The starting design is a 113-residue nanobody against a molybdopterin-dependent oxidoreductase from Rubinisphaera, possibly a single domain of the enzyme. All the structures and binding outcomes here are predicted, not measured.

Target: MALTITTSDGQSALFDHAALCAFPADCQIEDVSRLFPRRKGRGLRLACLIDSLLSADETIEEVTLKSSSDDFEKRIAYELIADQAVLVYELHGQPLPESAGGPFRLLVPGTTVCGSAELDHCVNVKFLDRIELRLASQTS

Starting nanobody: QVQLQESGGGLVQPGGSLRLSCAASGTIADIPLLGWYRQAPGKERELVASIIIYGVGMYAESVEGRFTISRDNVKNTLYLQMNSLKPEDTAMYYCRDNTSGSWGQGTQVTVSS

The predicted pose of the binder on its target:
């Protein structure tokens, strides 16, 4: 299973478990329970993942978080989640199981009830399989 | 900063393969994002593929499944393996250090029967 990330300029990348593990230790949260007490597993800071895909002059205006299995999507300004979002992808050394919302799950702390605000619990997408990035209109 | 030089272009029949190389004058090991672009006559330069420092490739839809980008941090060389080439792939191909904005000089790829 791989997480698909696409950009509005037509690029697509696939991130499997091994690719996410390869990110540096300072991007990894070894146990997400210290930020999300009812959750377990290893996560990757979303900003580390997204920033790795950008040229120096590129910025992200908006992200669309999708779960194909749930026919679910949530669109949100990237700046609202960039510094806080954690992609959970591993539990006990294995890909995150479906019972934990895997293979990928996005967690953002401190959100209100889903449906109540732009930044709300709807951004905590289970069964996440696709992230679509809308780039700002400024490329070299 | 780092200077880039492409090679490996040429004339090939549809369905054929070419491997482009981009030799760097210095280390690429710590360059976060390297890319291949192409420009066909009368068109804007477009991103074909890029590769992050951690080895994951990104691809334009038009080349996905046919092209493979890779980097060799020991030889300081970026590669583009192009398979199942189509006439639409005809273009000048450029490598780029997307962090600094530095471009190579380009290598011509022509796909024609």
């Amino acid at each position: 299973m791989a997480l698909t990330i696409t950009t509005s300029d037509g690029q697509s990348a696939l991130f499997d478990h091994a690719a996410l593990c390869a990110f540096p230790a300072d991007c990894q949260i070894e146990d997400v329970s210290r930020l999300f007490p009812r959750r377990k597993g290893r996560g990757l800071r979303l900003a580390c993942l997204i920033d790795s895909l950008l040229s120096a002059d590129e910025t992200i205006e908006e992200v669309t978080l999708k779960s194909s299995s749930d026919d679910f999507e949530k669109r949100i300004a990237y700046e609202l989640i960039a510094d806080q979002a954690v992609l959970v992808y591993e539990l006990h050394g294995q890909p995150l199981p479906e019972s934990a919302g895997g293979p990928f799950r996005l967690l953002v702390p401190g959100t209100t009830v889903c449906g109540s605000a732009e930044l709300d619990h709807c951004v905590n997408v289970k069964f996440l399989d696709r992230i679509e990035l809308r780039l700002a209109s400024q490329t070299s | 900063q780092v200077q880039l030089q492409e090679s490996g272009g040429g004339l090939v029949q549809p369905g054929g393969s070419l491997r482009l190389s981009c030799a760097a004058s210095g280390t690429i090991a710590d360059i976060p994002l390297l890319g291949w672009y192409r420009q066909a006559p009368g068109k804007e330069r477009e991103l074909v593929a890029s590769i992050i420092i951690y080895g994951v490739g990104m691809y334009a839809e038009s080349v996905e499944g046919r092209f493979t980008i890779s980097r060799d941090n020991v030889k300081n060389t970026l590669y583009l393996q192009m398979n199942s080439l189509k006439p639409e792939d005809t273009a000048m191909y450029y490598c780029r250090d997307n962090t600094s904005g530095s471009w190579g000089q380009g290598t011509q790829v022509t796909v024609s029967s």

Numbering runs straight along each chain, with no antibody scheme. The nanobody sits mainly on its CDR2. Its Tyr59 makes a backbone hydrogen bond with Ser12 in a target strand, while Met58 lies across that strand's Gln11 to Ala13 and reaches Leu53 in a helix. Binder Ile52 contacts target Phe15, Ser52 and Leu53, Val56 rests on Phe15, and Tyr54 covers the Phe23–Pro24 loop. Framework Leu47 leans on target Gln11.

Each candidate mutates the best nanobody so far, which I'll call the reference.

Relative to the starting design, Tyr54Phe with Tyr59Ser makes the predicted interaction much weaker. The tyrosines cover target Phe23 and Pro24 and pair with Ser12, respectively, and the variant has no reliable placement. Serine could in principle keep a backbone bond, so the cause isn't obvious, and neither mutation can be singled out.

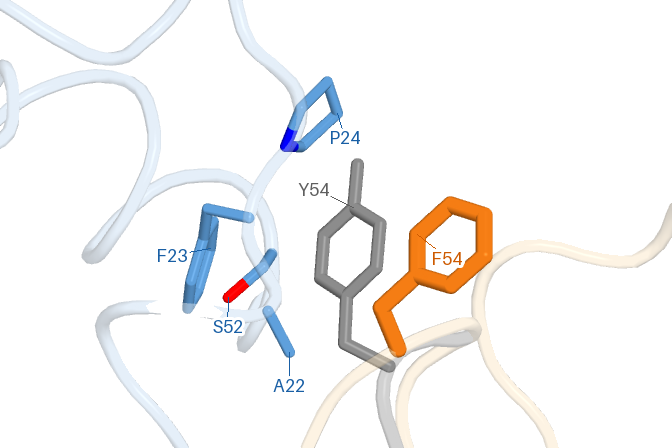
Tyr54Phe overlaid on the earlier pose near target Phe23, Pro24 and Ser52, with the old side chain gray, the new one orange and target residues blue. Only one of the repeated predictions is pictured each time, with dashes for its possible hydrogen bonds; the text follows the consensus of the predictions, so the two can differ.

With Gly57Met, binding is expected to fall far below the reference. The glycine only grazes target Ser12 and Ala13, and methionine leaves the complex without a convincing pose. There may be little room here, or CDR2 may need a backbone shape that glycine adopts easily.

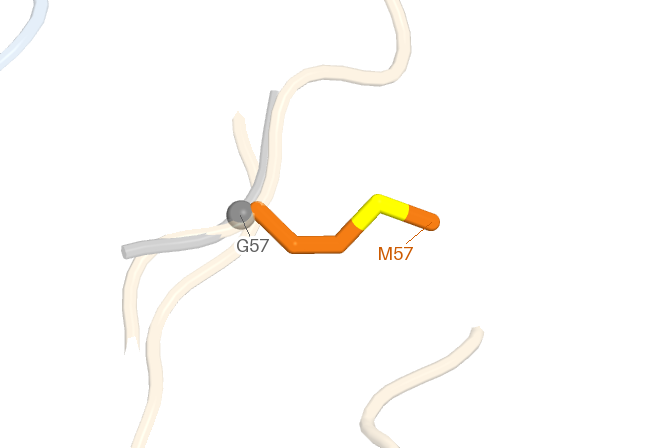
Gly57Met, with no target residue near enough to draw.

Next come Gly57Glu and Asn98Thr, which greatly diminish predicted binding. The original residues lightly touch the target's strand and its Ser55–Ala56 loop, respectively, and the variant doesn't dock convincingly. Another long side chain at 57 is a plausible cause, though the threonine may contribute.

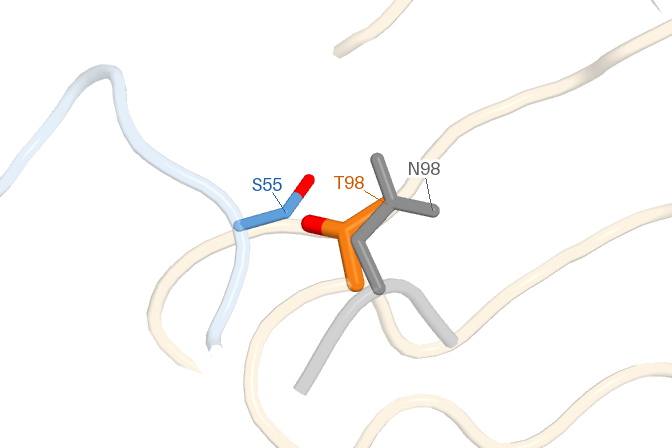
Asn98Thr beside target Ser55.

When it comes to Gly57Ala, modelled binding gets worse. The drop is smaller than with methionine, but the light contact with the strand again gives way to an uncertain pose. Even a methyl group seems to be a burden here.

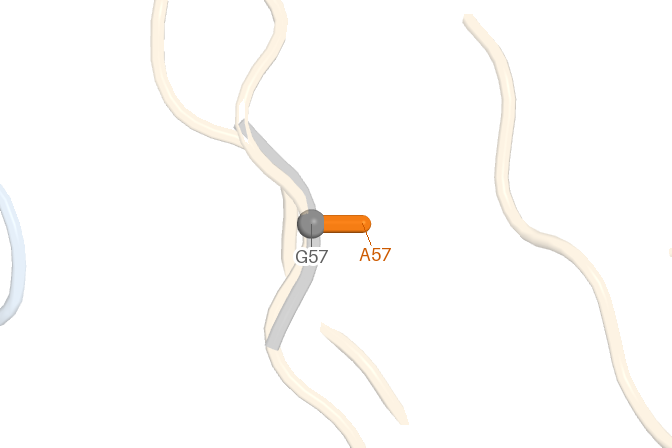
Gly57Ala, with no target residue within drawing range.

Consider Val56Leu, which is predicted to worsen binding sharply. Valine sits against target Phe15, whereas leucine yields no dependable pose. Both are hydrophobic, so shape is the likely issue: leucine is longer and branches farther from the backbone.

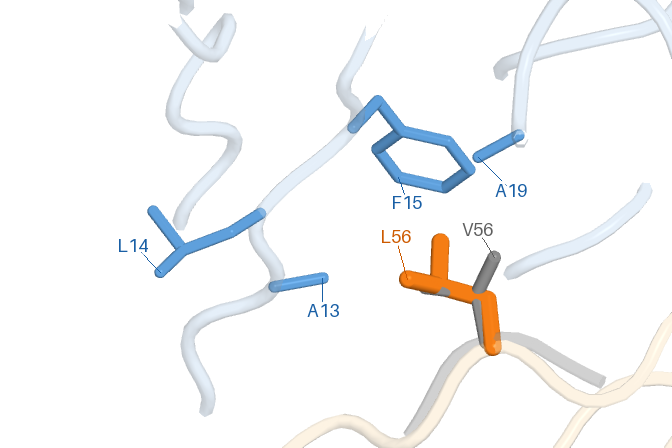
Val56Leu superimposed on the earlier pose, near target Ala13, Leu14 and Phe15.

Together, Pro32Asn and Ile52Asn make the computed interaction stronger. Binder Asn52 gives up isoleucine's contacts with target Phe15 and Leu53 but hydrogen-bonds to Ser52, whose hydroxyl is a natural partner for an amide. In CDR1, Asn32 brushes target Asp51, Ser52 and Leu54, where proline had no lasting contact. Binder Tyr54 also reaches Ser52, and the backbone of framework Ala60 bonds to target Gln11. The credit can't be divided, and both mutations enter the reference.

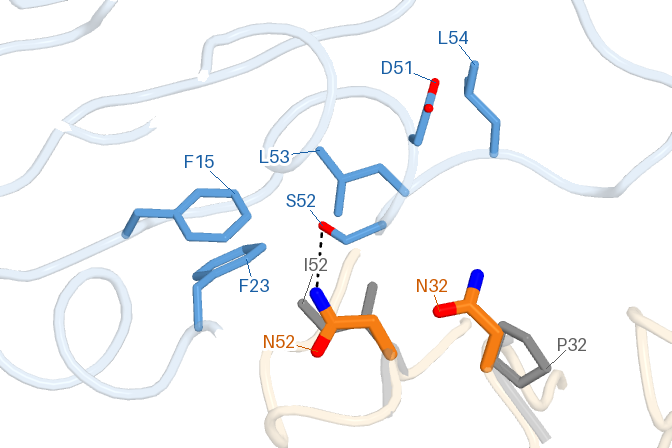
Ile52Asn and Pro32Asn by target Phe15 and the Asp51 to Leu54 stretch.

Once Met58Ser is added, binding is expected to increase. Serine drops methionine's contact with target Leu53 and only skims Gln11 to Ala13, while in CDR3, Asn98 now settles against target Ser55. A smaller residue may let the nanobody seat better overall. This becomes the reference.

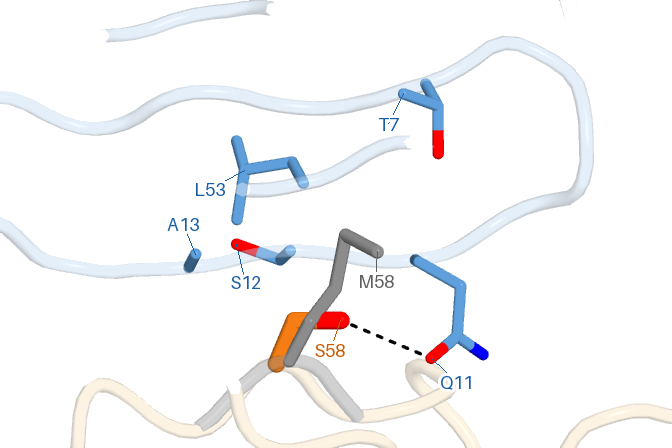
Met58Ser beside target Gln11, Ser12, Ala13 and Leu53.

The next candidate is Leu33Lys, and predicted binding is greatly diminished by it. In the reference, this CDR1 leucine nestles against target Leu53 and Leu54. Lysine instead bonds to the Leu53 backbone and forms a salt bridge with target Glu58, and binder Asn98 loses its packing on Ser55. The new polar contacts apparently don't repay the lost hydrophobic fit.

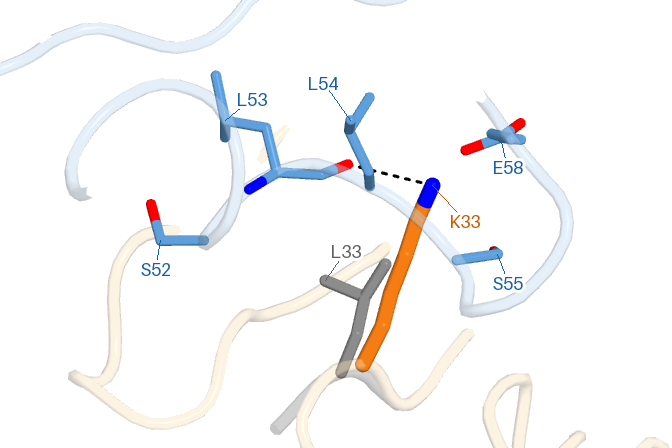
Leu33Lys near target Leu53, Leu54 and Glu58.

As for Tyr54Phe alone, modelled binding gets much worse. The ring still covers target Phe23, Pro24 and Ser52, so the local contacts don't explain it. Farther away, binder Glu61 loses a backbone bond with target Gly10, and Asn98 its packing on Ser55. The hydroxyl seems to matter, perhaps for how the whole nanobody sits.

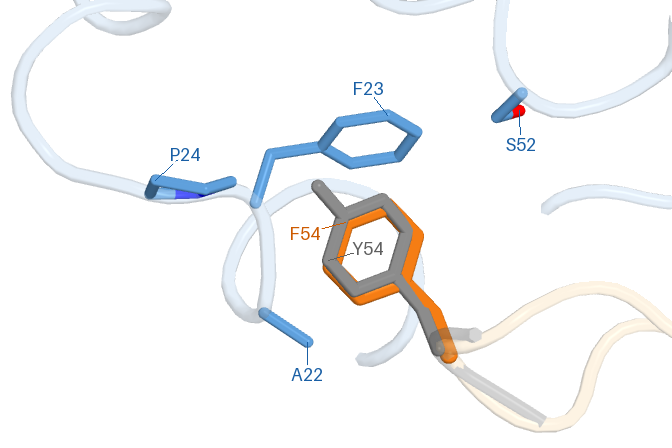
Tyr54Phe against target Ala22, Phe23, Pro24 and Ser52.

Take Asn98Ile with Thr99Ala, a pair predicted to worsen binding. Asn98 lies against target Ser55 and shares a backbone hydrogen bond with Ala56, while isoleucine keeps only a faint touch on Ser55. Ala99 loses threonine's slight contact with Ala56. CDR3 appears to loosen from this loop, though either mutation could be responsible.

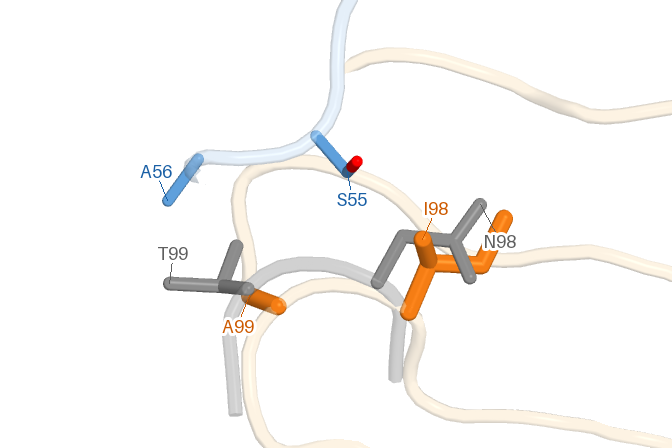
Asn98Ile and Thr99Ala next to target Ser55 and Ala56.

Compared with the reference, Val56Tyr plus Asn98Trp makes the predicted interaction far weaker. Large aromatics replace the compact residues on target Phe15 and the Ser55–Ala56 loop, and no credible pose emerges. Crowding at either site could account for it.

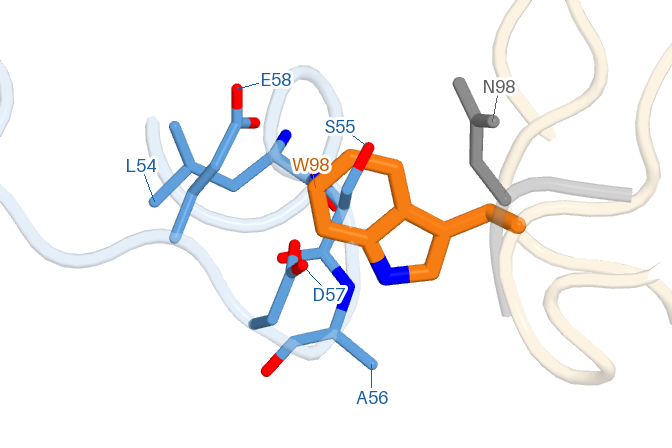
Asn98Trp overlaid on the earlier pose, along target Leu54 to Glu58.

With Gly101Leu, binding is expected to rise above the reference. This CDR3 glycine has no consistent target contact, but leucine lies against Ala56 and Asp57. Binder Arg96 gains a hydrogen bond to target Ser55 and a salt bridge with Asp57, and Asn32 bonds to the target's Asp51 backbone, although the Glu61–Gly10 bond goes. The added nonpolar surface probably steadies CDR3 on the loop. The mutation is carried forward.

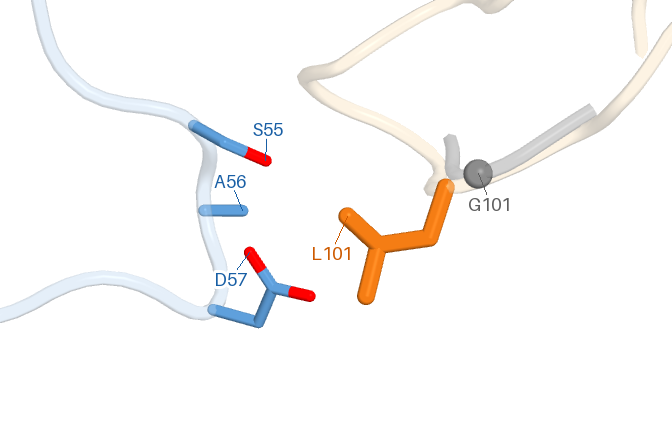
Gly101Leu beside target Ser55, Ala56 and Asp57.

Here Val56Tyr is examined by itself, and it severely diminishes predicted binding. Valine's contact with target Phe15 again gives way to an unresolved pose, with no help from a tryptophan at 98. As with leucine, the side chain is probably too big.

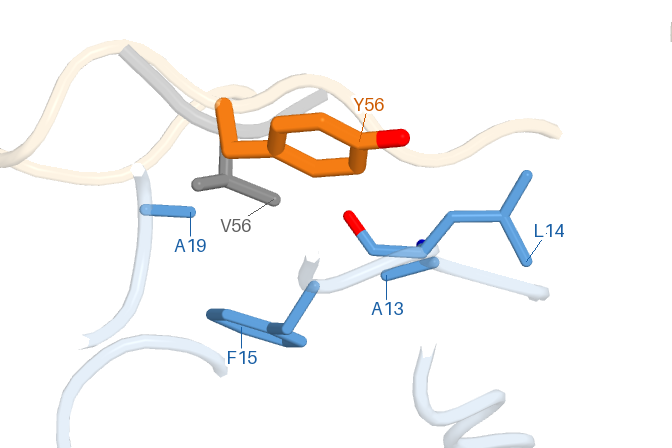
Val56Tyr superimposed on the earlier pose, near target Ala13, Leu14, Phe15 and Ala19.

Turning to Leu33Phe with Arg96Ser, computed binding gets much worse. The pair puts a bulkier ring where leucine meets target Leu53 and Leu54, and removes the arginine that bonds to Ser55 and Asp57. The variant finds no trustworthy pose, and either change might be enough.

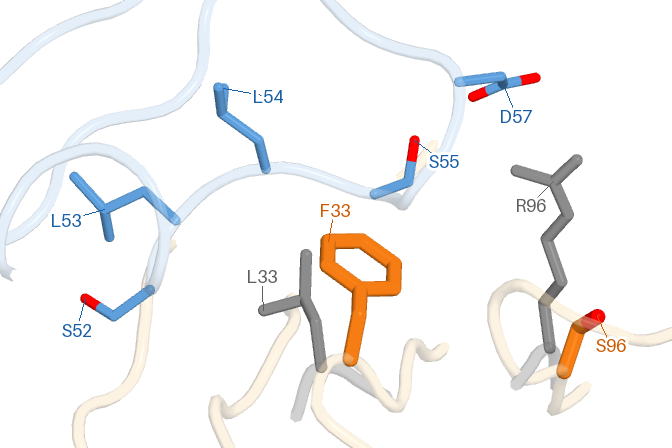
Leu33Phe and Arg96Ser near target Leu53, Leu54, Ser55 and Asp57.

Consider Ser58Gly, which is predicted to worsen binding greatly. In the current reference, Ser58 hydrogen-bonds to target Gln11 through both backbone and side chain, and rests on Ala13. With glycine, the nanobody adopts another pose in which this position just grazes Leu14. Smallness alone seems insufficient, and serine's hydroxyl and more restrained backbone probably help hold the strand.

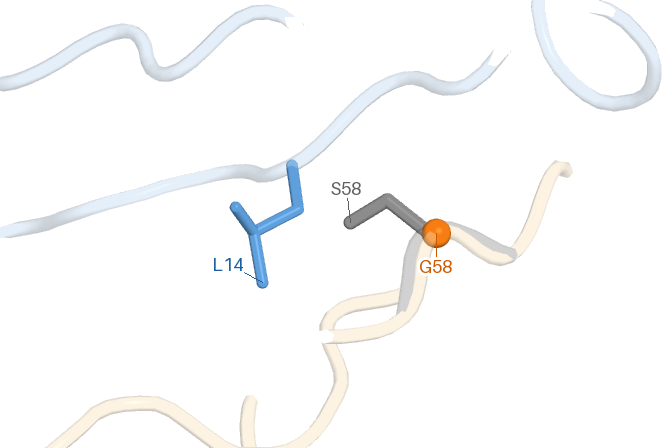
Ser58Gly near target Leu14, with the earlier binder overlaid on the new pose.

Relative to the reference, Leu33Ile with Gly57Ser makes the modelled interaction weaker. Isoleucine still contacts target Leu53 and Leu54, and serine, like glycine, skims Ser12 to Leu14. Binder Asn52 gains a bond to the target's Ser52 backbone, but Asn32 loses its bond to Asp51 and Ser58 its backbone bond to Gln11. That suggests a small shift in seating, which can't be assigned to one mutation.

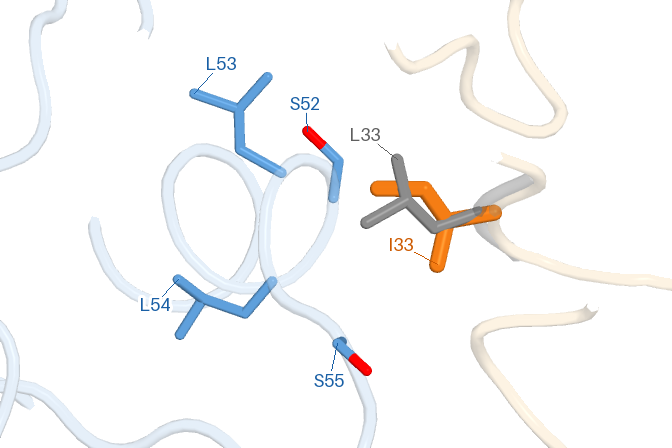
Leu33Ile beside target Ser52, Leu53, Leu54 and Ser55.

The best design overall therefore carries Pro32Asn, Ile52Asn, Met58Ser and Gly101Leu. It is predicted to bind far better than the start, with a confidently modelled interface.

Final nanobody: QVQLQESGGGLVQPGGSLRLSCAASGTIADINLLGWYRQAPGKERELVASINIYGVGSYAESVEGRFTISRDNVKNTLYLQMNSLKPEDTAMYYCRDNTSLSWGQGTQVTVSS

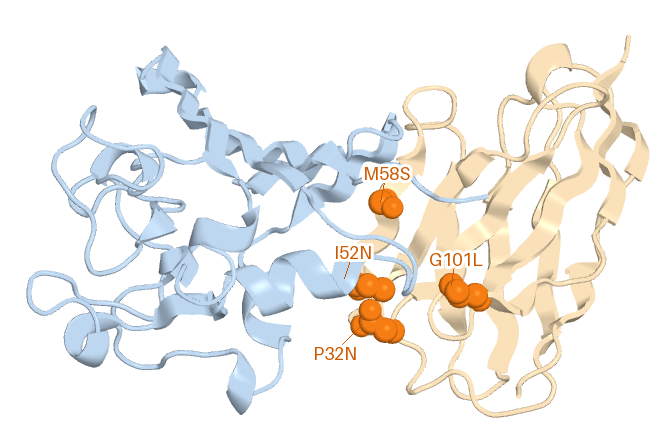
The whole final complex, with the target pale blue, the binder pale orange and side chains that differ from the start as orange spheres.

So what does this target want? Along its Gln11 to Ala13 strand, the predictions favor backbone bonds from binder positions 58 to 60, with a small polar serine at 58, glycine at 57 and Leu47 alongside. They favor compact Val56 on target Phe15, and Tyr54, hydroxyl included, on Phe23 and Pro24.

At the target's Asp51 to Leu54 stretch, the favored combination is hydrogen-bonding asparagines at binder positions 32 and 52, with hydrophobic Leu33 on the two leucines. At the Ser55 to Asp57 loop, it is Arg96 for the salt bridge, Asn98 lying close enough for backbone bonds, and Leu101 for nonpolar contact.

The predictions argue against adding a side chain at 57, enlarging 56, putting a charge at 33, removing the hydroxyl at 54 or trimming 58 to glycine. Replacements for Tyr59, Arg96 and Asn98 also fare poorly, but they appear only in pairs, so that warning is less certain.